Client: The binder covers strands, a helical stretch and the N-terminal loop of its target, a membrane protein from Alphaproteobacteria. The binder is an antibody Fv, numbered sequentially along each chain.

Target: MVAHGNQRNKWRREAFIEAYGPGRFTIGDRVINGALLVLPDRWIPLDVAKFDHLDEDILTAIKPLMDGLDILLIGTGASMALIPGYVREWALAAHMSMDPMDSGAAARTFNVLLSEERRVAALLFPV

Starting template: VH: EVQLVESGGGLVQPGGSLRLSCAASGYISENAWMHWVRQAPGKGLEWVGMIDPYDGDTRFNPNFKDRFTISADTSKNTAYLQMNSLRAEDTAVYYCATDRGSLQFLYYWGQGTLVTVSS VL: DIQMTQSPSSLSASVGDRVTITCKSSQSIYYSEYKSNLLAWYQQKPGKAPKLLIYWAKNLKSGVPSRFSGSGSGTDFTLTISSLQPEDFATYYCQQSYDTPWTFGQGTKVEIK

Backbone model:
Amino acid sequence: MVAHGNQRNKWRREAFIEAYGPGRFTIGDRVINGALLVLPDRWIPLDVAKFDHLDEDILTAIKPLMDGLDILLIGTGASMALIPGYVREWALAAHMSMDPMDSGAAARTFNVLLSEERRVAALLFPV
Amino acid sequence: EVQLVESGGGLVQPGGSLRLSCAASGYISENAWMHWVRQAPGKGLEWVGMIDPYDGDTRFNPNFKDRFTISADTSKNTAYLQMNSLRAEDTAVYYCATDRGSLQFLYYWGQGTLVTVSS
Amino acid sequence: DIQMTQSPSSLSASVGDRVTITCKSSQSIYYSEYKSNLLAWYQQKPGKAPKLLIYWAKNLKSGVPSRFSGSGSGTDFTLTISSLQPEDFATYYCQQSYDTPWTFGQGTKVEIK
């Protein structure tokens, strides 16, 4: 299958998260400042500064991208945060197994699951 | 909360130049493209162009490419629209707007700044 | 360039009426990377900036009343206001973001009858 896009389209192999630090992630040859949705074959930068600022519009926009996936990792920042009810309800409606953790753990877990060819996405918020 | 404020509008003679600014308050991701959209009096909306503040990549409506340039200064959370060789038909309200990252819809809008090109 | 054609150009309606505005693109705007049609609807009142109502054809922006809805796919799209309210008298624009230049429909003015 060939991915098509206007701004950022990468094959699955380029979705590996190579590094992270305060306010940023490194994926492919690009440093991303801010939040990311990472899929098996691409990533989508989001303008959300931290997990507490996640809103329903972002979740609604990414819901179609969950089709065909089983696991959503949520990296909530420097430490694991509690998941609000609206996020939990959203994941249930999207038929996703949701696993919250700190963002470093989420990035590492995503890479492992991706290498095992699991149907995983990661919603990552910077530390 | 994100707020966008345009400035730099005013009266300018045909053939003149003007630089508009769009200052953002609140968080703006380097991956949130900044857009300019204009509206001539009594007319519809027209997309002018956009810039990716991360690397300065720009895309333009072909009608403006040779006369307008878009730049950004991420340290000031500000985008700029440089307009040269202005014509009477460039009279419009100029809006800035931003995406929610790279989702490709205009979520946040400024209030606009009026540019009048008249002798 | 992708041309966006709205219909009608204007309409008159009463409070409580169901209003339907159509938007047709000159080619498909379905974007496989986002599994969505990249069409937005905006509302604009005189002297004000446009505001987003609907993104990706059918998703209601948070805070927008549920009487607004969007539908359609490929090239044919519809904005529906199920029961028109006094504050809904405005001009509505569709817009595609599938390919540059991004383009708007010419607008539909909804006026009080």

Consultant: Every structure and binding outcome here is computed; none is measured.

Client: Heavy Arg100 forms salt bridges with target Asp47 and Asp55 and rests against Ile58. Would one expect heavy p.Arg100Gln to bind less well than the template?

Consultant: Yes, far weaker binding is predicted. No reliable pose emerges, probably because neutral glutamine cannot replace those salt bridges.

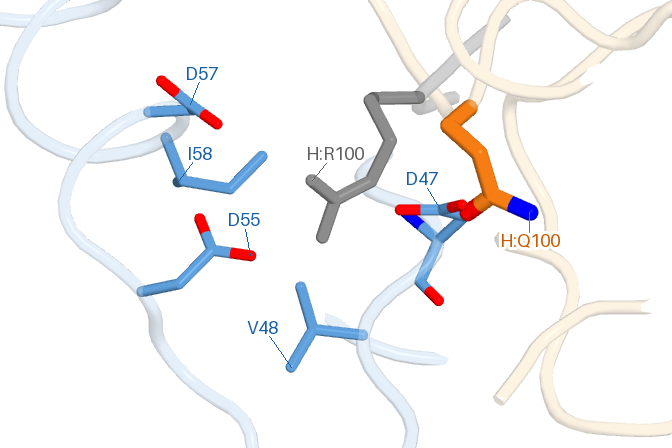
Heavy p.Arg100Gln is overlaid on the template's pose near target Asp47 and Asp55, with the old side chain gray, the new orange and target residues blue. These views use one predicted model apiece and draw its polar contacts as dashes; a bond that most other predictions lack is treated as absent in the text.

Client: Light Tyr55 hydrogen-bonds to target Asp57 and lies against Thr60 and Ala61. Can light p.Tyr55Glu out-bind the template?

Consultant: No, it is predicted to fall far short. Its placement is uncertain; glutamate likely sacrifices ring packing and repels Asp57.

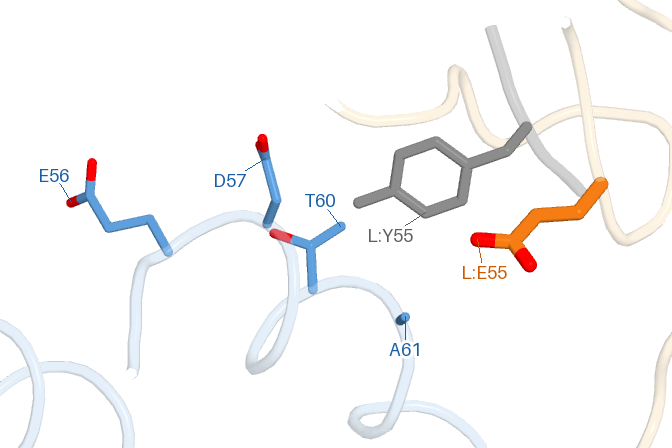
Light p.Tyr55Glu appears with target Asp57, Thr60 and Ala61.

Client: Light Tyr31 touches target Gly5. Is light p.Tyr31Ile a poorer binder?

Consultant: Yes, poorer in the prediction. Isoleucine meets target Ala3 and His4, and the pose shifts. Lost heavy-chain hydrogen bonds to target Val31, Asn33 and Pro45 may outweigh the new contacts.

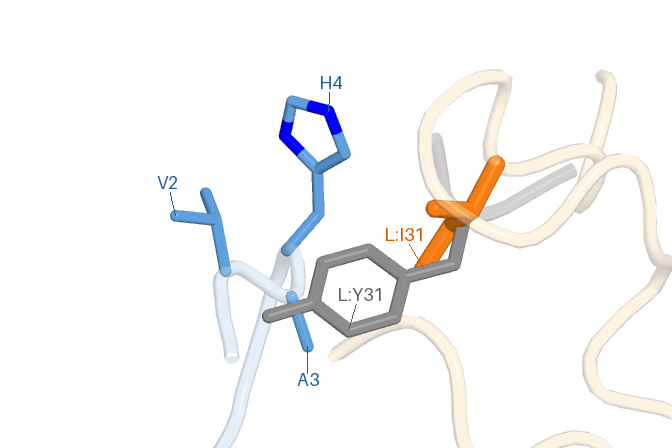
Light p.Tyr31Ile appears near target Ala3 and His4, with the template overlaid on the new pose.

Client: Heavy Tyr54 lies against target Arg30 and Val31, hydrogen-bonding to the latter's backbone. How would you characterise heavy p.Tyr54Lys?

Consultant: Unfavourable: modelled binding suffers greatly. Lysine finds no stable partner and the binder shifts. Losing the ring and bringing positive charge near Arg30 may both contribute.

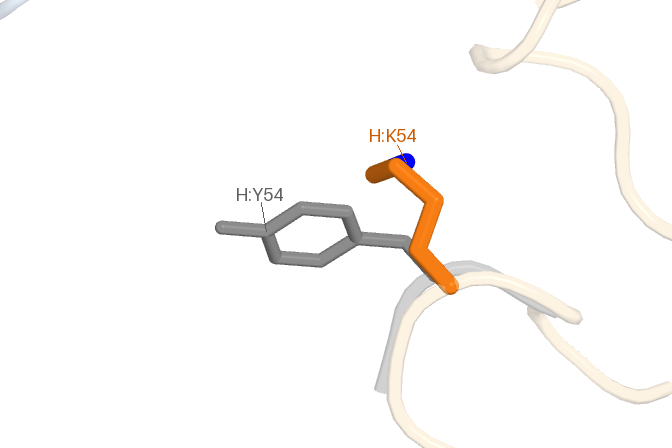
Heavy p.Tyr54Lys appears with the template overlaid on the new pose and no target residue close enough to draw.

Client: Light Ser62 hydrogen-bonds to target Asp57 through backbone and side chain. Would light p.Ser62Glu be expected to bind less well than the template?

Consultant: Yes, much weaker binding is predicted. There is no dependable pose, plausibly because a longer, acidic side chain repels Asp57.

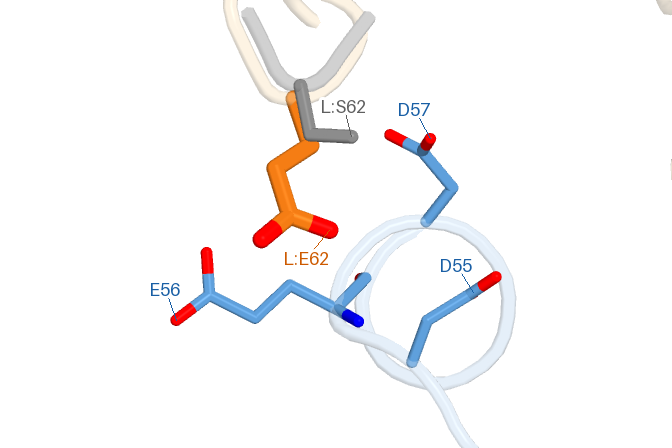
Light p.Ser62Glu is overlaid on the template's pose near target Asp55, Glu56 and Asp57.

Client: Light Tyr34 sits against target Ile44. Can light p.Tyr34Arg beat the template?

Consultant: No, its predicted binding falls short. Arginine only grazes target Asn9, Trp11, Ala61 and Pro64 in a shifted pose, suggesting that Ile44 prefers a hydrophobic partner.

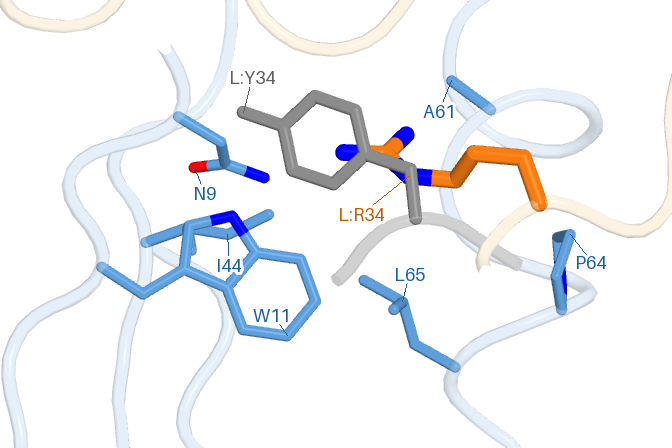
Light p.Tyr34Arg appears with target Trp11, Ile44 and Pro64.

Client: Heavy Tyr27 contacts target Ala49. Is heavy p.Tyr27Met a poorer binder?

Consultant: No, it is predicted to bind better and becomes the template. Methionine just brushes target Asp47, while light Tyr98 gains contact with target His4. A flexible side chain may help the loop settle, though these contacts hardly explain the gain.

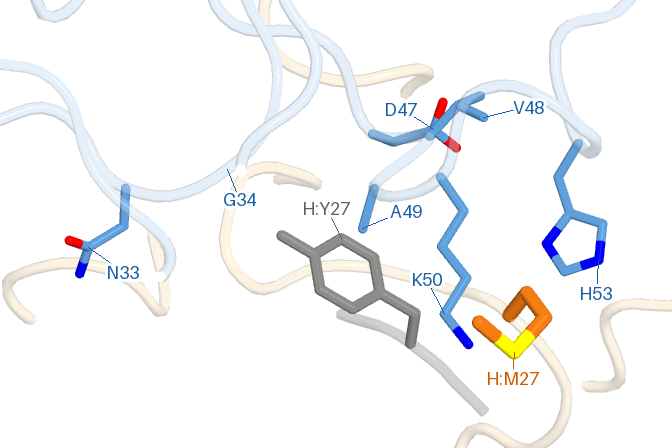
Heavy p.Tyr27Met appears with target Asp47, Ala49 and His53.

Client: With heavy Met27 only brushing target Asp47, what is the effect of heavy p.Met27Phe?

Consultant: Unfavourable: computed binding suffers. Phenylalanine reaches target His53, but heavy Arg100 loses packing against target Asp47. Both aromatic residues trail methionine, suggesting that rigid rings fit less comfortably here.

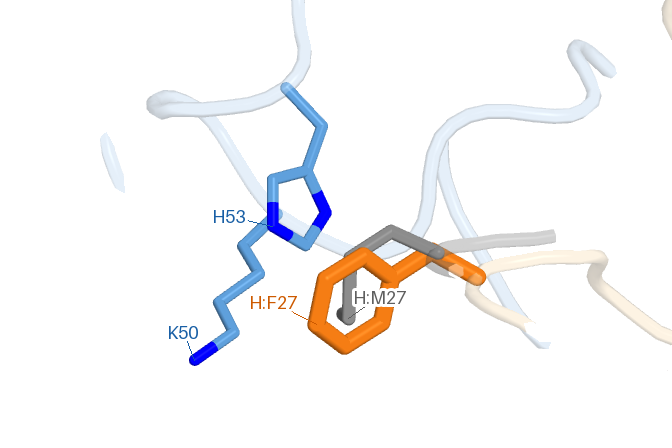
Heavy p.Met27Phe appears with target Lys50 and His53.

Client: Heavy Asn31 hydrogen-bonds to the target backbone at Asn33 and Leu46; light Ser97 has no lasting contact. Would one expect heavy p.Asn31Val + light p.Ser97Arg to bind less well?

Consultant: Yes, far weaker binding is predicted, with no trustworthy pose. Valine's side chain cannot make those bonds, and arginine may crowd the interface, but their effects cannot be separated.

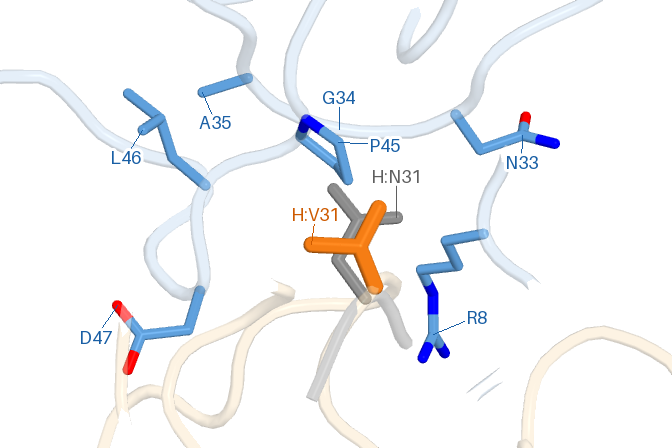
Heavy p.Asn31Val appears with target Asn33, Pro45 and Leu46.

Client: In this template, heavy Ser102 skims target Asn6 and Pro45. Can heavy p.Ser102Gly out-bind it?

Consultant: Yes, it is predicted to, and becomes the template. Glycine makes a backbone hydrogen bond with Pro45, as serine does in the starting design, and heavy Trp33 and Asp99 engage target Arg8. Removing the side chain probably eases the backbone's approach.

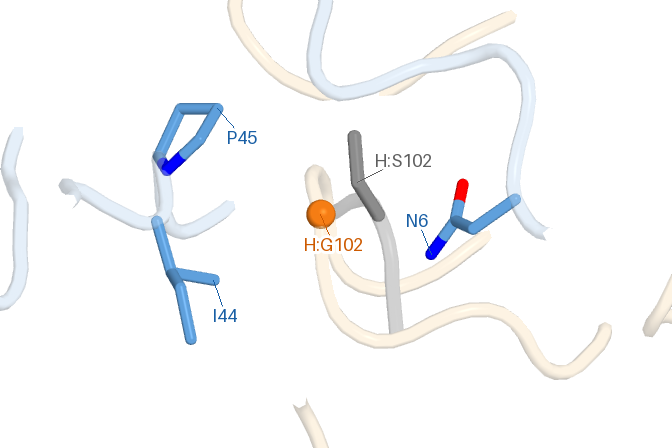
Heavy p.Ser102Gly appears with target Asn6, Ile44 and Pro45.

Client: Light Glu33 hydrogen-bonds through its backbone to target Arg42, and light Asp99 grazes target His4 and Gly5. Is light p.Glu33Trp + p.Asp99Tyr a poorer binder?

Consultant: Yes, poorer as modelled. Tryptophan keeps the bond and packs against target Asn9, Trp11, Arg12 and Arg42; tyrosine engages target His4 and Gln7. However, heavy Ser29 loses its bond to the backbone of target Asp47, which may offset the added packing. Neither change can be blamed alone.

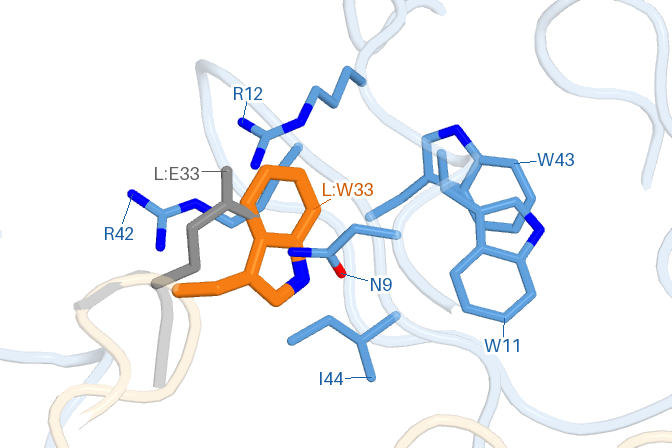
Light p.Glu33Trp appears with target Trp11, Arg12 and Arg42.

Client: Heavy Met27 now touches target Lys50 and His53, and heavy Trp33 leans on target Arg8. How would you characterise heavy p.Met27Tyr + p.Trp33Glu?

Consultant: Unfavourable: predicted binding suffers. Tyrosine touches His53 and glutamate forms a salt bridge with Arg8, but heavy Asp57 loses its bridge to target Lys10. This fits the earlier preference for methionine, leaving glutamate's share unknown.

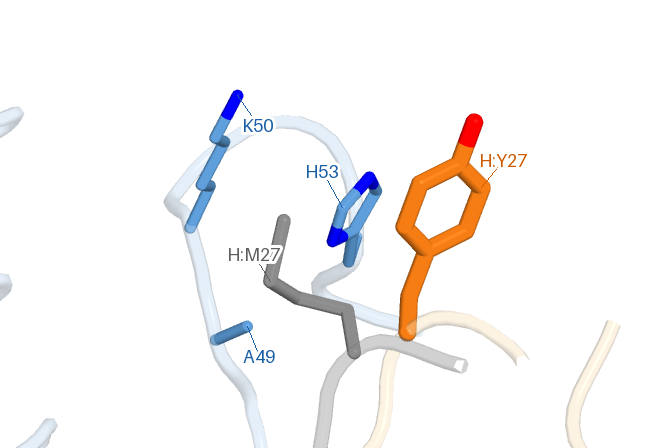
Heavy p.Met27Tyr appears with target Ala49, Lys50 and His53.

Client: Heavy Arg100 still bridges target Asp47 and Asp55. Would heavy p.Arg100Gln be expected to bind less well than this template?

Consultant: Yes, far weaker binding is predicted. Again no reliable pose emerges, suggesting that the retained changes cannot compensate for the missing charge pairing.

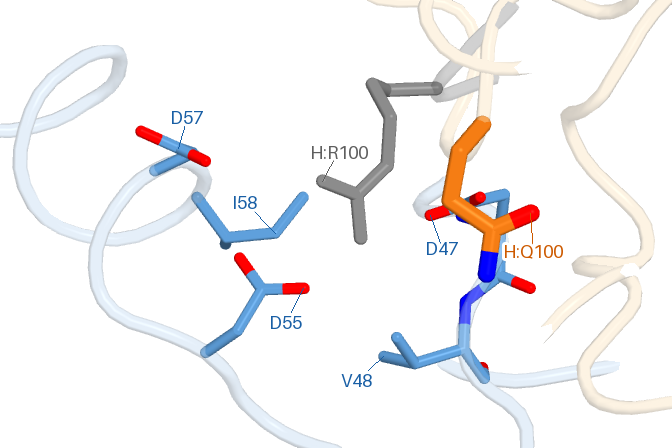
Heavy p.Arg100Gln is overlaid on the template's pose near target Asp47, Asp55 and Ile58.

Client: Light Tyr31 now only skims target Gly5, while light Tyr34 covers target Ile44. Can light p.Tyr31Gln + p.Tyr34Met out-bind the template?

Consultant: Yes, by prediction it can, and both changes are kept. Glutamine has no persistent contact, while methionine preserves the Ile44 packing that arginine loses. Heavy Trp33 moves from target Arg8 to His4, and salt bridges to target Arg8 and Lys10 disappear. The contacts do not clearly explain the gain, and neither change earns sole credit.

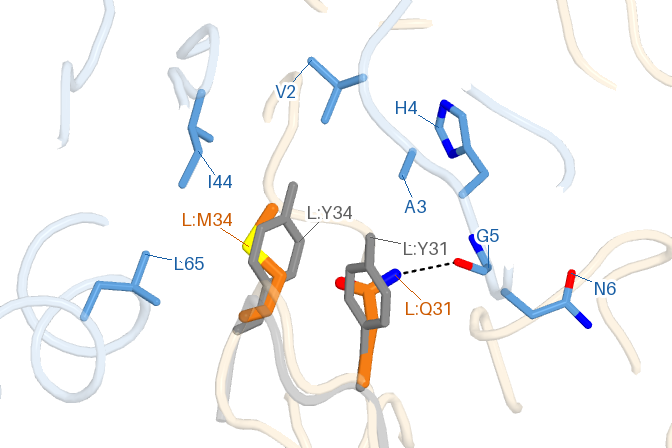
Light p.Tyr31Gln + p.Tyr34Met appears with target His4, Gly5 and Ile44.

Client: Heavy Gly102 bonds backbone to backbone with target Pro45. Is heavy p.Gly102Phe a poorer binder?

Consultant: Yes, it is predicted to be far poorer. The ring contacts target Ile44, Leu46, Ala61 and Ile62, but the pose shifts, the Pro45 bond goes, and heavy Ser29 and Asn31 lose bonds to the target backbone. Its bulk probably displaces the loops.

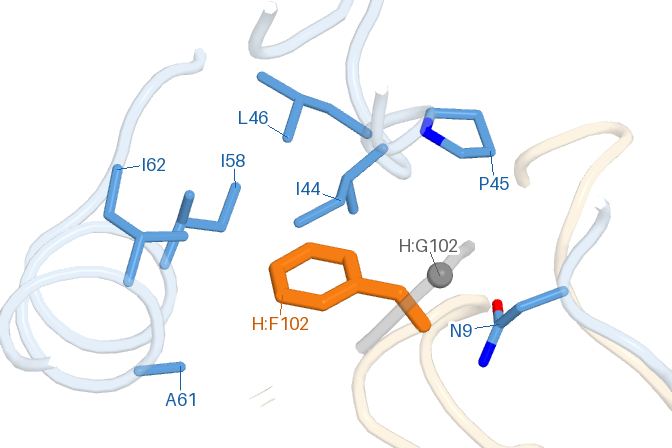
Heavy p.Gly102Phe appears with target Ile44, Pro45, Leu46 and Ile62.

Client: Which design is best overall?

Consultant: The one combining heavy p.Tyr27Met + p.Ser102Gly with light p.Tyr31Gln + p.Tyr34Met. It is predicted to bind far better than the start, with a confidently modelled interface.

Its sequence: VH: EVQLVESGGGLVQPGGSLRLSCAASGMISENAWMHWVRQAPGKGLEWVGMIDPYDGDTRFNPNFKDRFTISADTSKNTAYLQMNSLRAEDTAVYYCATDRGGLQFLYYWGQGTLVTVSS VL: DIQMTQSPSSLSASVGDRVTITCKSSQSIYQSEMKSNLLAWYQQKPGKAPKLLIYWAKNLKSGVPSRFSGSGSGTDFTLTISSLQPEDFATYYCQQSYDTPWTFGQGTKVEIK

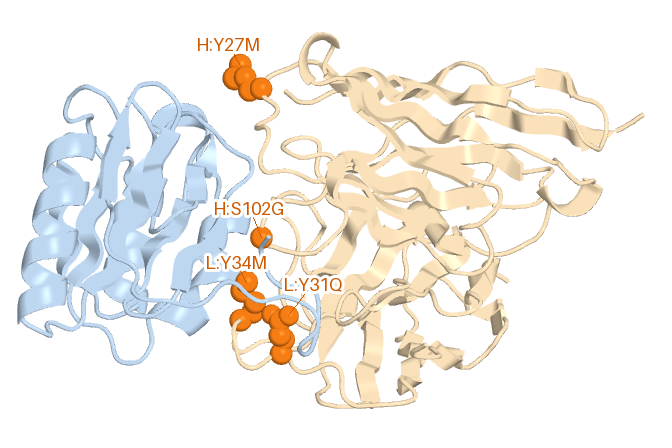
The final complex shows the target in pale blue, the binder in pale orange and the changed side chains as orange spheres.

Client: What does this target want from a binder?

Consultant: The predictions favour heavy Arg100 pairing with target Asp47 and Asp55, and uncharged hydrogen-bond donors, light Tyr55 and Ser62, facing target Asp57. They favour glycine at heavy 102, flexible methionine at heavy 27, tyrosine over lysine at heavy 54, and a hydrophobic side chain at light 34 against target Ile44. Heavy Asn31 also seems worth keeping for its bonds to the target backbone.

They disfavour acidic residues beside target Asp57, aromatic rings at heavy 27 and bulk at heavy 102. Extra packing appears to be a poor trade when it costs backbone hydrogen bonds.